Scientist: The site on this Actinomycetes CdiI immunity protein domain-containing protein mixes exposed charges with hydrophobic patches. How can a small helical binder satisfy both?

The target sequence is: MRNRCWAGLGRPGRSALDQVRLFLATLVADASGLDEVRANVARLAEVDPETVERGARALDDLLAAPPADGTLAWLVAWDANTVLDDDTSDTVAAQWLRELAEVLREVLAHVPGLSNKNV

The starting 93-residue minibinder is: EDEKELLIRRYLQRLGALYGFVSDEEIEQIVSYFRTWREKKELILRKGGSATPEEIRAYREARRRFRRAFKAYADTADLQDYLAYINLIKIII

The two are predicted to dock like this:
Amino acid sequence: MRNRCWAGLGRPGRSALDQVRLFLATLVADASGLDEVRANVARLAEVDPETVERGARALDDLLAAPPADGTLAWLVAWDANTVLDDDTSDTVAAQWLRELAEVLREVLAHVPGLSNKNV
Amino acid sequence: EDEKELLIRRYLQRLGALYGFVSDEEIEQIVSYFRTWREKKELILRKGGSATPEEIRAYREARRRFRRAFKAYADTADLQDYLAYINLIKIII
């Protein structure tokens, strides 16, 4: 499998899985928990809210059309560097990813000017 | 690989020049952490699903050590240099 360039974030045709992997490895893997993720993402959103918005959208797309069995659990363990109670369960991983999605939505809701895109 | 180390050095040297809170010795420590992480990442990628639990833990520990040490300097920088840090991370991972 060809190593995809993460510098092309937001390019047409990049899969939701690839976009989530880059987001996790960039913004989540160095965090000690979702509180630190919130701080990291909030700080990024002050200068590049589109990257946060694309990450949130990719995450929603991934959860709506889940990949092959074991993929979500692997994603959280490897790309997010996060230890879950049941690290082989896609169900547990999906719940954690939904909590992450809520964090991203909360951050985006407080970005000035971004709420204007709802109209 | 040597290009990624150069990018890390240049970023940290810029922070040292602008803010004075990173020394050459601290830069070399972070580059050393990056090298260790890269070595363990290459092992995991080569083994694919065959990596042992010990190898997985060593990879995660090396990544966390590198990422935490590097991020600590970016956290003290202004927002423009924080964005530069994020863009650099995208390149080196």

Colleague: All structures and outcomes here are computed by a model, not measured. Initially, the binder's third helix sets R67, R68 and K71 against the target's acidic D30 and E36. The following loop meets target R43, and the fourth helix covers target T26, L27, L44 and V47.

Scientist: The opening round combines D78S, Y82D and I93P. Binder D78 grazes target R43, Y82 packs against target R43 and L44 and hydrogen-bonds to the N40 backbone, and I93 rests on target A25. What happens?

Colleague: The variant underperforms badly in silico, with no reliable pose. Trading a packed ring for a short acid may be costly, but the substitutions cannot be judged separately. The start remains the working design.

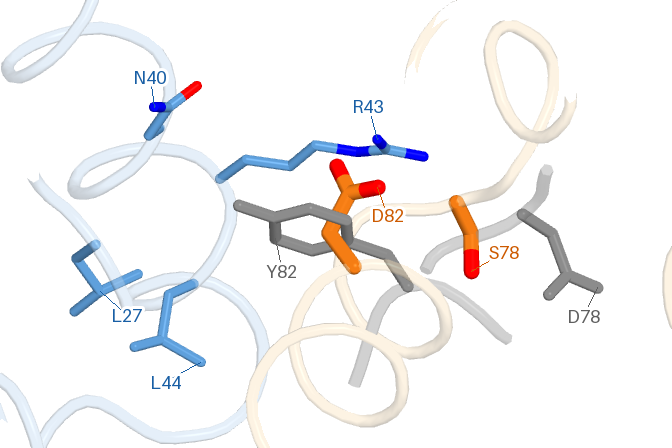
Y82D and D78S are overlaid on the earlier pose near target N40, R43 and L44, with old side chains gray, new ones orange and target residues blue. Each close-up shows one of several predicted models, with close polar atoms joined by dashes; the text counts only contacts that most of the models share.

Scientist: What about L79N, Q80E, Y82F and L83A? Binder L79 lies against target R43, E46 and V47, Q80 has no stable partner, Y82 sits as before, and L83 touches target V47.

Colleague: This set outperforms the start in silico and becomes the working design. N79 hydrogen-bonds to target R43, F82 packs on target N40 and R43, A83 still meets V47, and E80 brushes it. Some hydrogen bonds disappear elsewhere, including binder Y85's to target D30. An amide may suit the charged surroundings better than leucine, though credit belongs to the whole set.

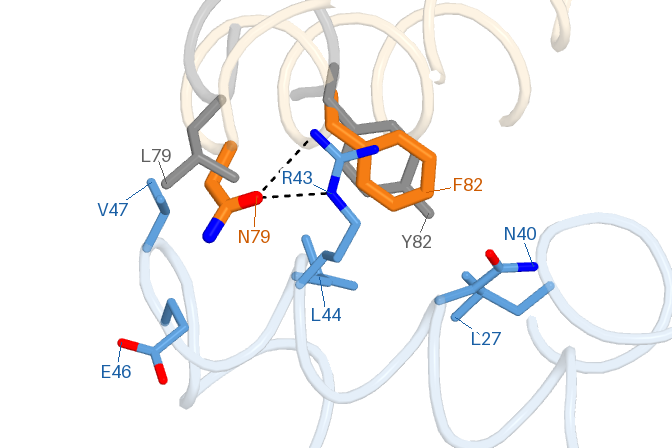
L79N and Y82F are shown with target N40, R43, E46 and V47.

Scientist: Take R60S, R67Q and D78Q. Binder R60 contacts target W78 and the A77 backbone. R67 bonds to the target backbone at A25 and T26 and pairs with D30, while binder D78's backbone bonds to target R43.

Colleague: In silico it underperforms severely, and the model cannot place it confidently. Glutamine lacks R67's charge and reach, a plausible but unisolated cause.

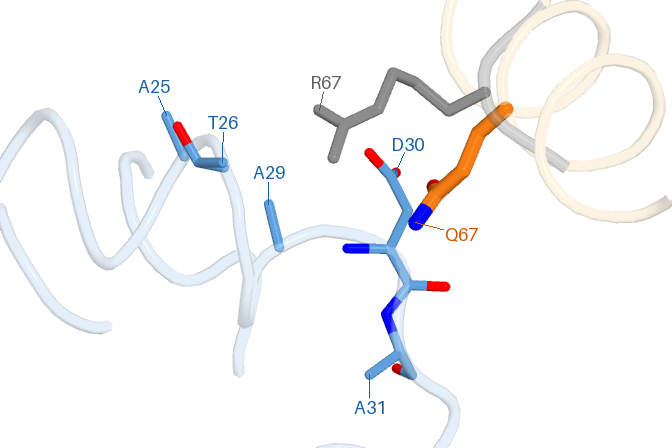
R67Q is overlaid on the earlier pose beside target A25, T26 and D30.

Scientist: And R14Y? That arginine, in the binder's first helix, has no lasting contact with the target.

Colleague: It underperforms by a wide margin in silico, leaving no trustworthy pose. The contacts do not explain why.

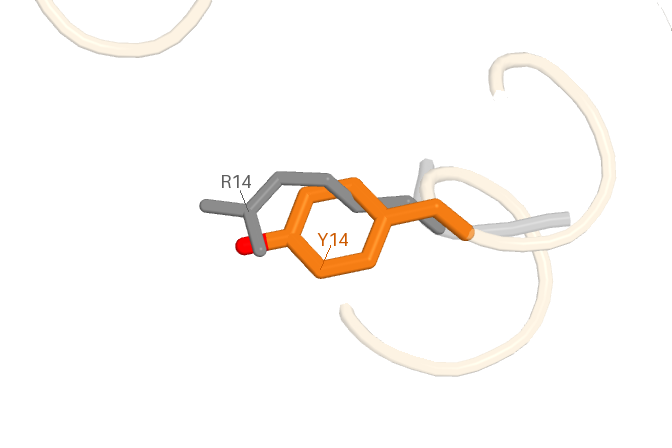
R14Y is overlaid on the earlier pose, with no target residue near enough to draw.

Scientist: How does F82L fare? The binder's ring currently lies against target N40 and R43.

Colleague: Leucine heavily underperforms phenylalanine in silico. It keeps R43 but loses N40, and binder K71's salt bridge to target E36 goes too. A flat aromatic face probably covers this surface better than a branched chain.

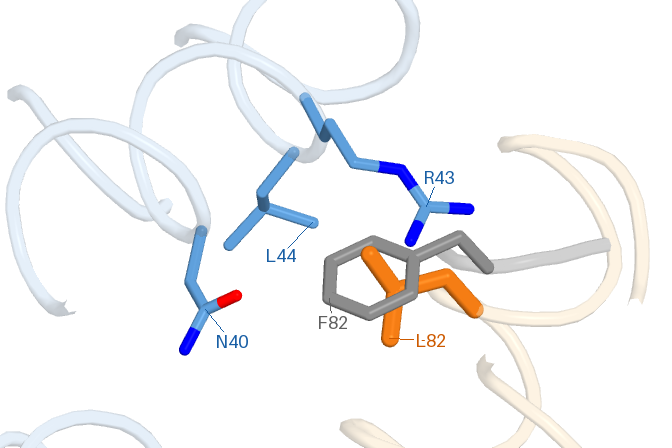
F82L is shown beside target N40, R43 and L44.

Scientist: Then N79S, where the binder's asparagine packs against target R43 and hydrogen-bonds to it?

Colleague: The in silico result is a large underperformance. Serine bonds to target E46 instead, and the pose shifts. It may be too short to hold R43 the same way.

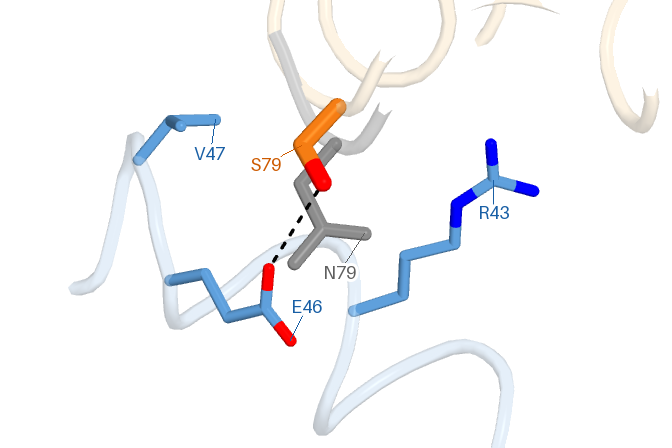
N79S is shown with target R43, E46 and V47.

Scientist: Consider K71Y. The binder's lysine forms a salt bridge with target E36 and a hydrogen bond with N40.

Colleague: Tyrosine underperforms drastically in silico, and no credible pose emerges. A bulky neutral ring is presumably a poor replacement for a flexible cation beside an acid.

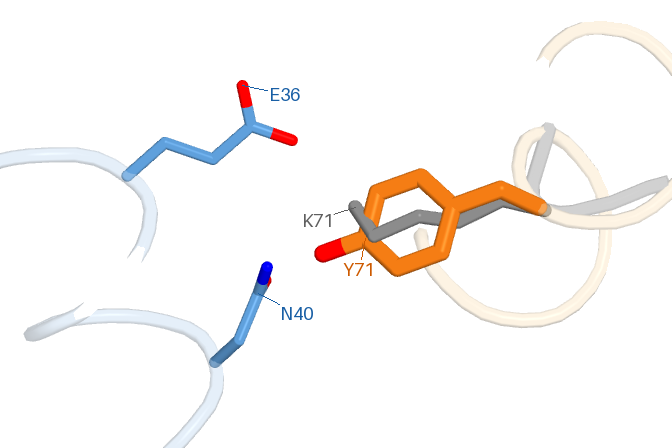
K71Y is overlaid on the earlier pose near target E36 and N40.

Scientist: Another round joins R14Y, D78S and K90A. Binder R14 has no steady partner, D78's backbone bonds to target R43, and K90 touches target L22 and T26 while sitting near the positive R54.

Colleague: Together they outperform the working design in silico, and all three carry forward. A90 nestles against target G8, L9 and L22, and binder N87 gains a hydrogen bond to the L9 backbone. S78 keeps the backbone bond, and Y14 stays off the interface. Removing charge repulsion and bulk at 90 may allow a closer approach, but that is not isolated. R14Y fared poorly alone, so its effect appears to depend on context.

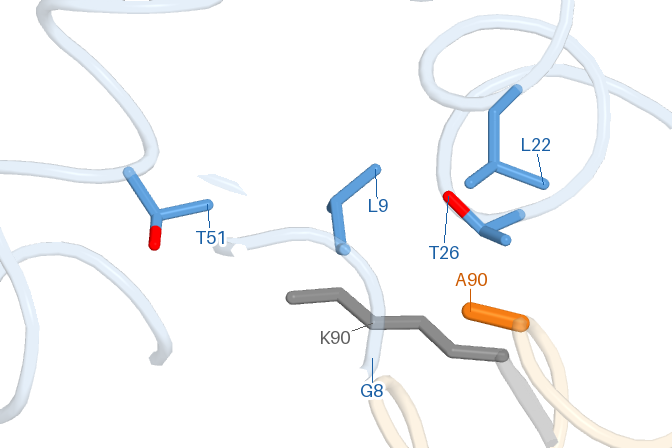
K90A is shown among target G8, L9, L22 and T26.

Scientist: What of A83I? The binder's alanine only skims target L44 and V47.

Colleague: Isoleucine underperforms alanine in silico, even though it packs against both. Added contact need not help: a beta-branched side chain may crowd this spot or suit the helix less well.

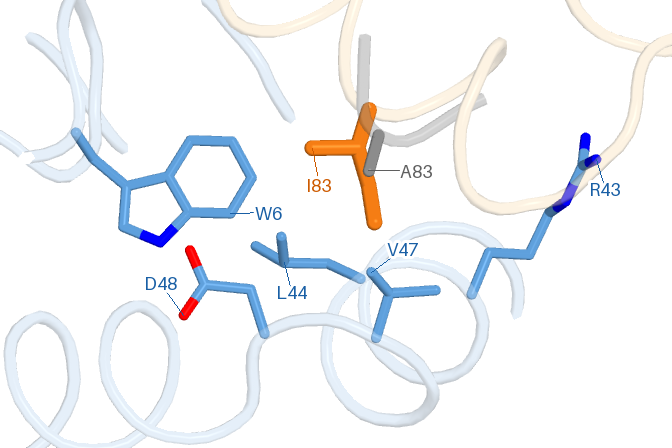
A83I is shown next to target L44 and V47.

Scientist: And N79Q? Binder N79 now packs against target R43 and E46, with its hydrogen bond going to R43.

Colleague: It underperforms sharply in silico. Glutamine still touches R43 but bonds to E46, as serine did. With both shorter and longer polar residues switching partners, asparagine's reach seems to matter.

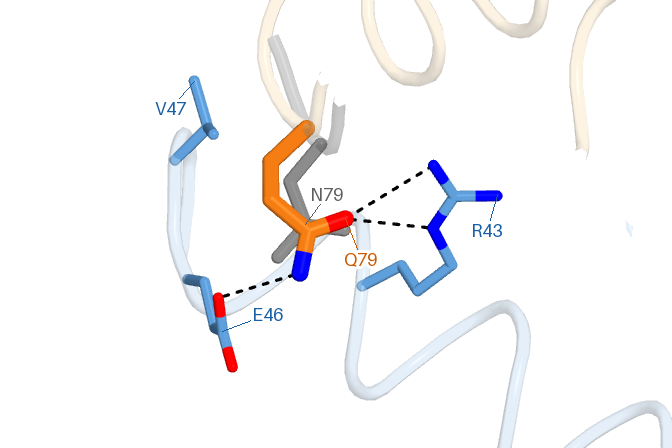
N79Q is shown beside target R43, E46 and V47.

Scientist: Now R63I. This binder arginine has a salt bridge to target D30 and leans on N81.

Colleague: In silico, the variant underperforms. Isoleucine makes only glancing contact with target A29 and N81, and losing the charge pair is the likely cost.

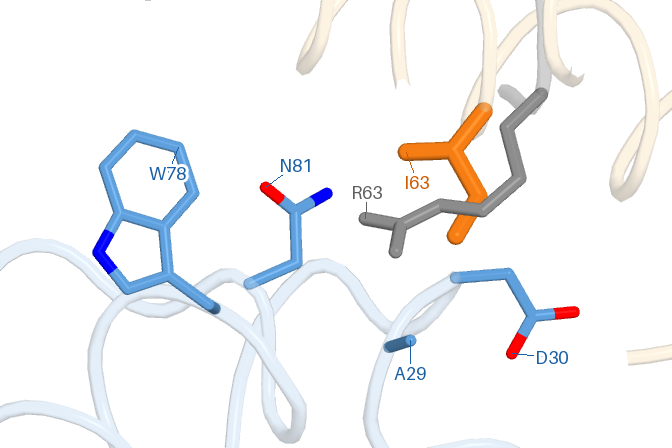
R63I is shown with target A29, D30 and N81.

Scientist: What does K71L do, given the binder lysine's links to target E36 and N40?

Colleague: It underperforms the working design in silico. Leucine just grazes E36, and a new salt bridge from binder D75 to target R43 does not compensate. As with tyrosine, the missing positive charge probably matters.

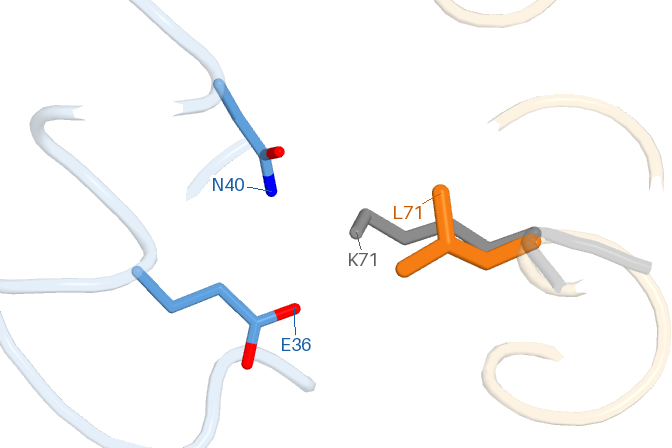
K71L is shown near target E36 and N40.

Scientist: Suppose we combine L7A, S78D, F82Y and I89L. Binder L7 has no regular partner, S78's backbone bonds to target R43, F82 covers target N40 and R43, and I89 rests on target T26.

Colleague: The variant roughly matches the working design in silico and is not adopted. Y82 and L89 preserve the packing, D78 touches R43 lightly, and A7 stays clear. Binder N79 gains a bond to target E46, while contacts with target L22 and K71's bond to N40 are lost. Either aromatic ring seems acceptable at 82.

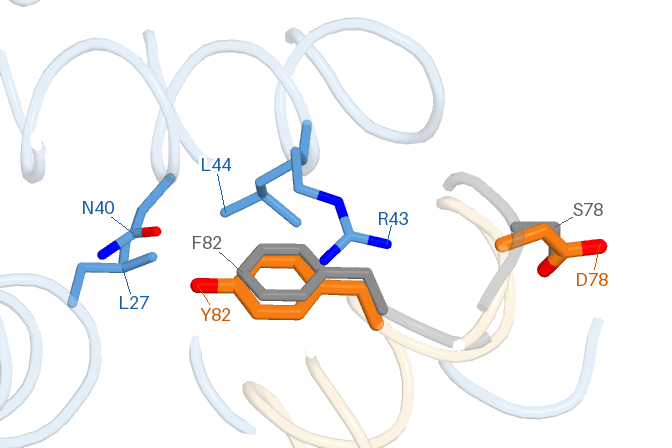
F82Y and S78D are shown with target N40, R43 and L44.

Scientist: How about R63Q, R67V and I89A? Both binder arginines pair with target D30, R67 also holds the target backbone at A25 and T26, and I89 packs on T26.

Colleague: That combination greatly underperforms in silico, without a dependable pose. Stripping D30 of these partners is a likely cause, although reduced packing at 89 could contribute.

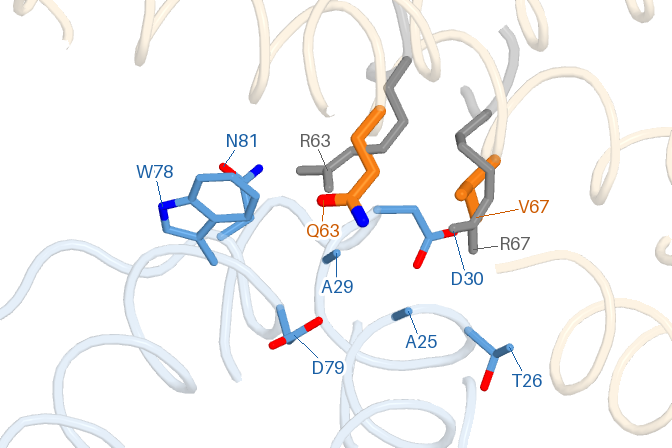
R67V and R63Q are overlaid on the earlier pose near target A25, T26, D30 and N81.

Scientist: And R60A, R63Q and I89M? Binder R60 lies on target W78, R63 engages target D30 and N81, and I89 meets target T26.

Colleague: Here the design underperforms steeply in silico. A60 and M89 keep their predecessors' partners, but Q63 has none. The pose moves, breaking binder R67's bond to the target T26 backbone and K71's salt bridge to E36. Losing R63 may unsettle this network, though the other substitutions could share responsibility.

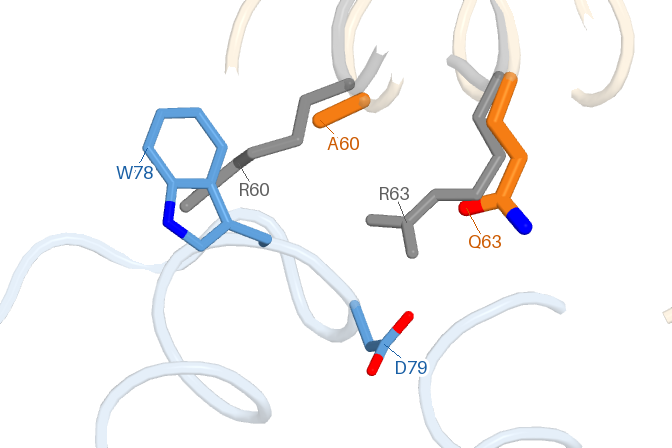
R60A and R63Q are shown near target W78 and D79, with the old binder overlaid on the new pose.

Scientist: What follows from I91F, where the binder's isoleucine packs against target C5?

Colleague: In silico it comes out about level, so I91 stays. Phenylalanine merely brushes target W6, suggesting the larger ring finds little to grip.

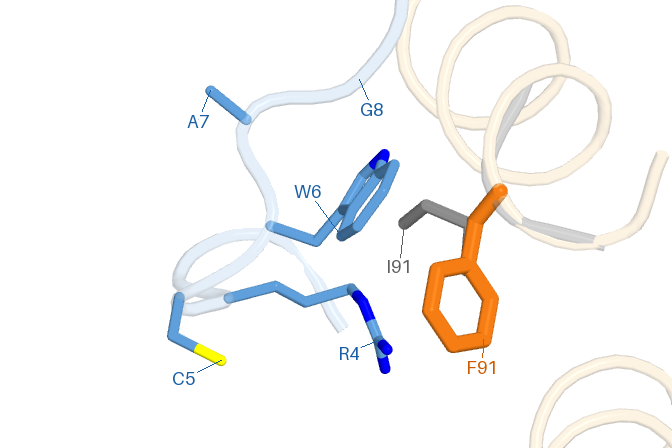
I91F is shown beside target C5, W6 and A7.

Scientist: Take R60A, R64H and I91E. Those binder residues currently pack on target W78, D30 and C5, respectively.

Colleague: Performance in silico is essentially unchanged, and the working design stands. A60 loses steady contact, H64 skims target D30, and E91 skims target A7. These positions appear tolerant, which also makes R60A a less likely culprit in the earlier combination.

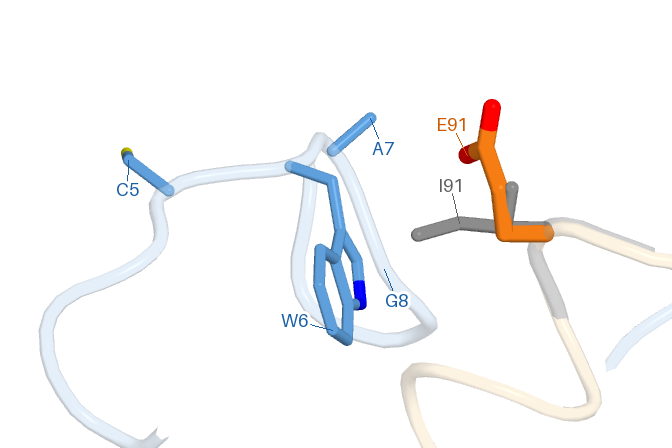
I91E is shown near target C5, W6 and A7.

Scientist: What about A74L, S78P and F82H? Binder A74 and S78 bond to target R43 through their backbones, and F82 packs on target N40 and R43.

Colleague: The trio underperforms dramatically in silico, and its placement is uncertain. Proline could distort the loop around R43, and histidine is more polar than phenylalanine, but no single cause is established.

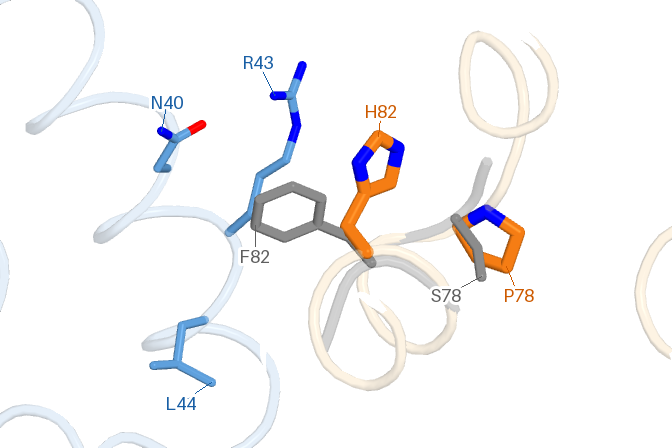
F82H and S78P are overlaid on the earlier pose near target N40, R43 and L44.

Scientist: And R60K, replacing the binder arginine that rests on target W78?

Colleague: Lysine outperforms arginine in silico and is kept. It hydrogen-bonds to target N81, while binder R64 gains a bond to the target D30 backbone. Since alanine was tolerated here in one combination, the gain probably reflects new polar contacts more than any need for positive charge.

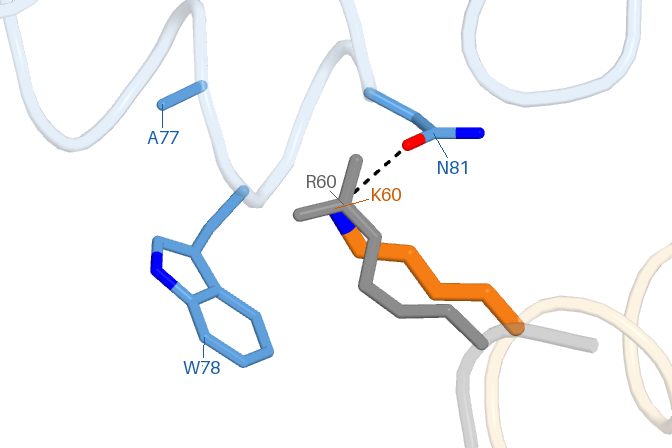
R60K is shown with target A77, W78 and N81.

Scientist: Which design is best overall?

Colleague: That variant, carrying R14Y, R60K, D78S, L79N, Q80E, Y82F, L83A and K90A. It far outperforms the start in silico, with a confidently predicted interface.

Its sequence is: EDEKELLIRRYLQYLGALYGFVSDEEIEQIVSYFRTWREKKELILRKGGSATPEEIRAYKEARRRFRRAFKAYADTASNEDFAAYINLIAIII

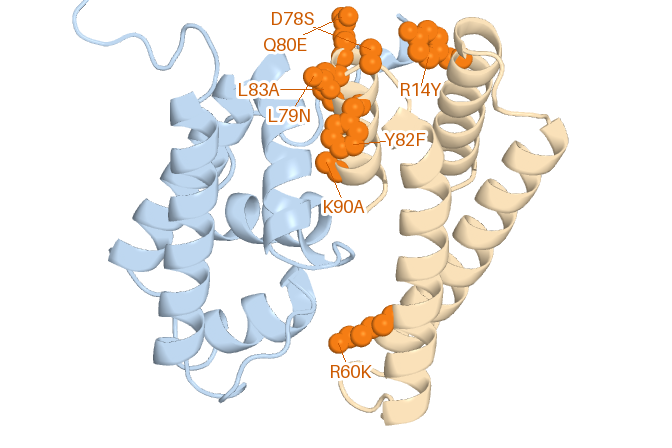
The final complex has the target in pale blue, the binder in pale orange, and side chains differing from the start as orange spheres.

Scientist: So what does this target want from a binder?

Colleague: The predictions favor long, positive side chains facing its acids: binder R63 and R67 at target D30, and R68 and K71 at target E36. Lysine at binder 60 adds a hydrogen bond to target N81. Around target R43, they favor a binder loop offering backbone hydrogen bonds, asparagine at 79, and phenylalanine or perhaps tyrosine at 82.

Along the fourth helix, they favor hydrophobic packing from binder 86 and 89 onto target L27 and T26, with alanine at 83 and, less certainly, at 90. Binder 91 seems permissive. The modelled results argue against removing the charge at 63, 71 or probably 67, swapping asparagine 79 for serine or glutamine, losing the aromatic ring at 82, or filling 83 with isoleucine.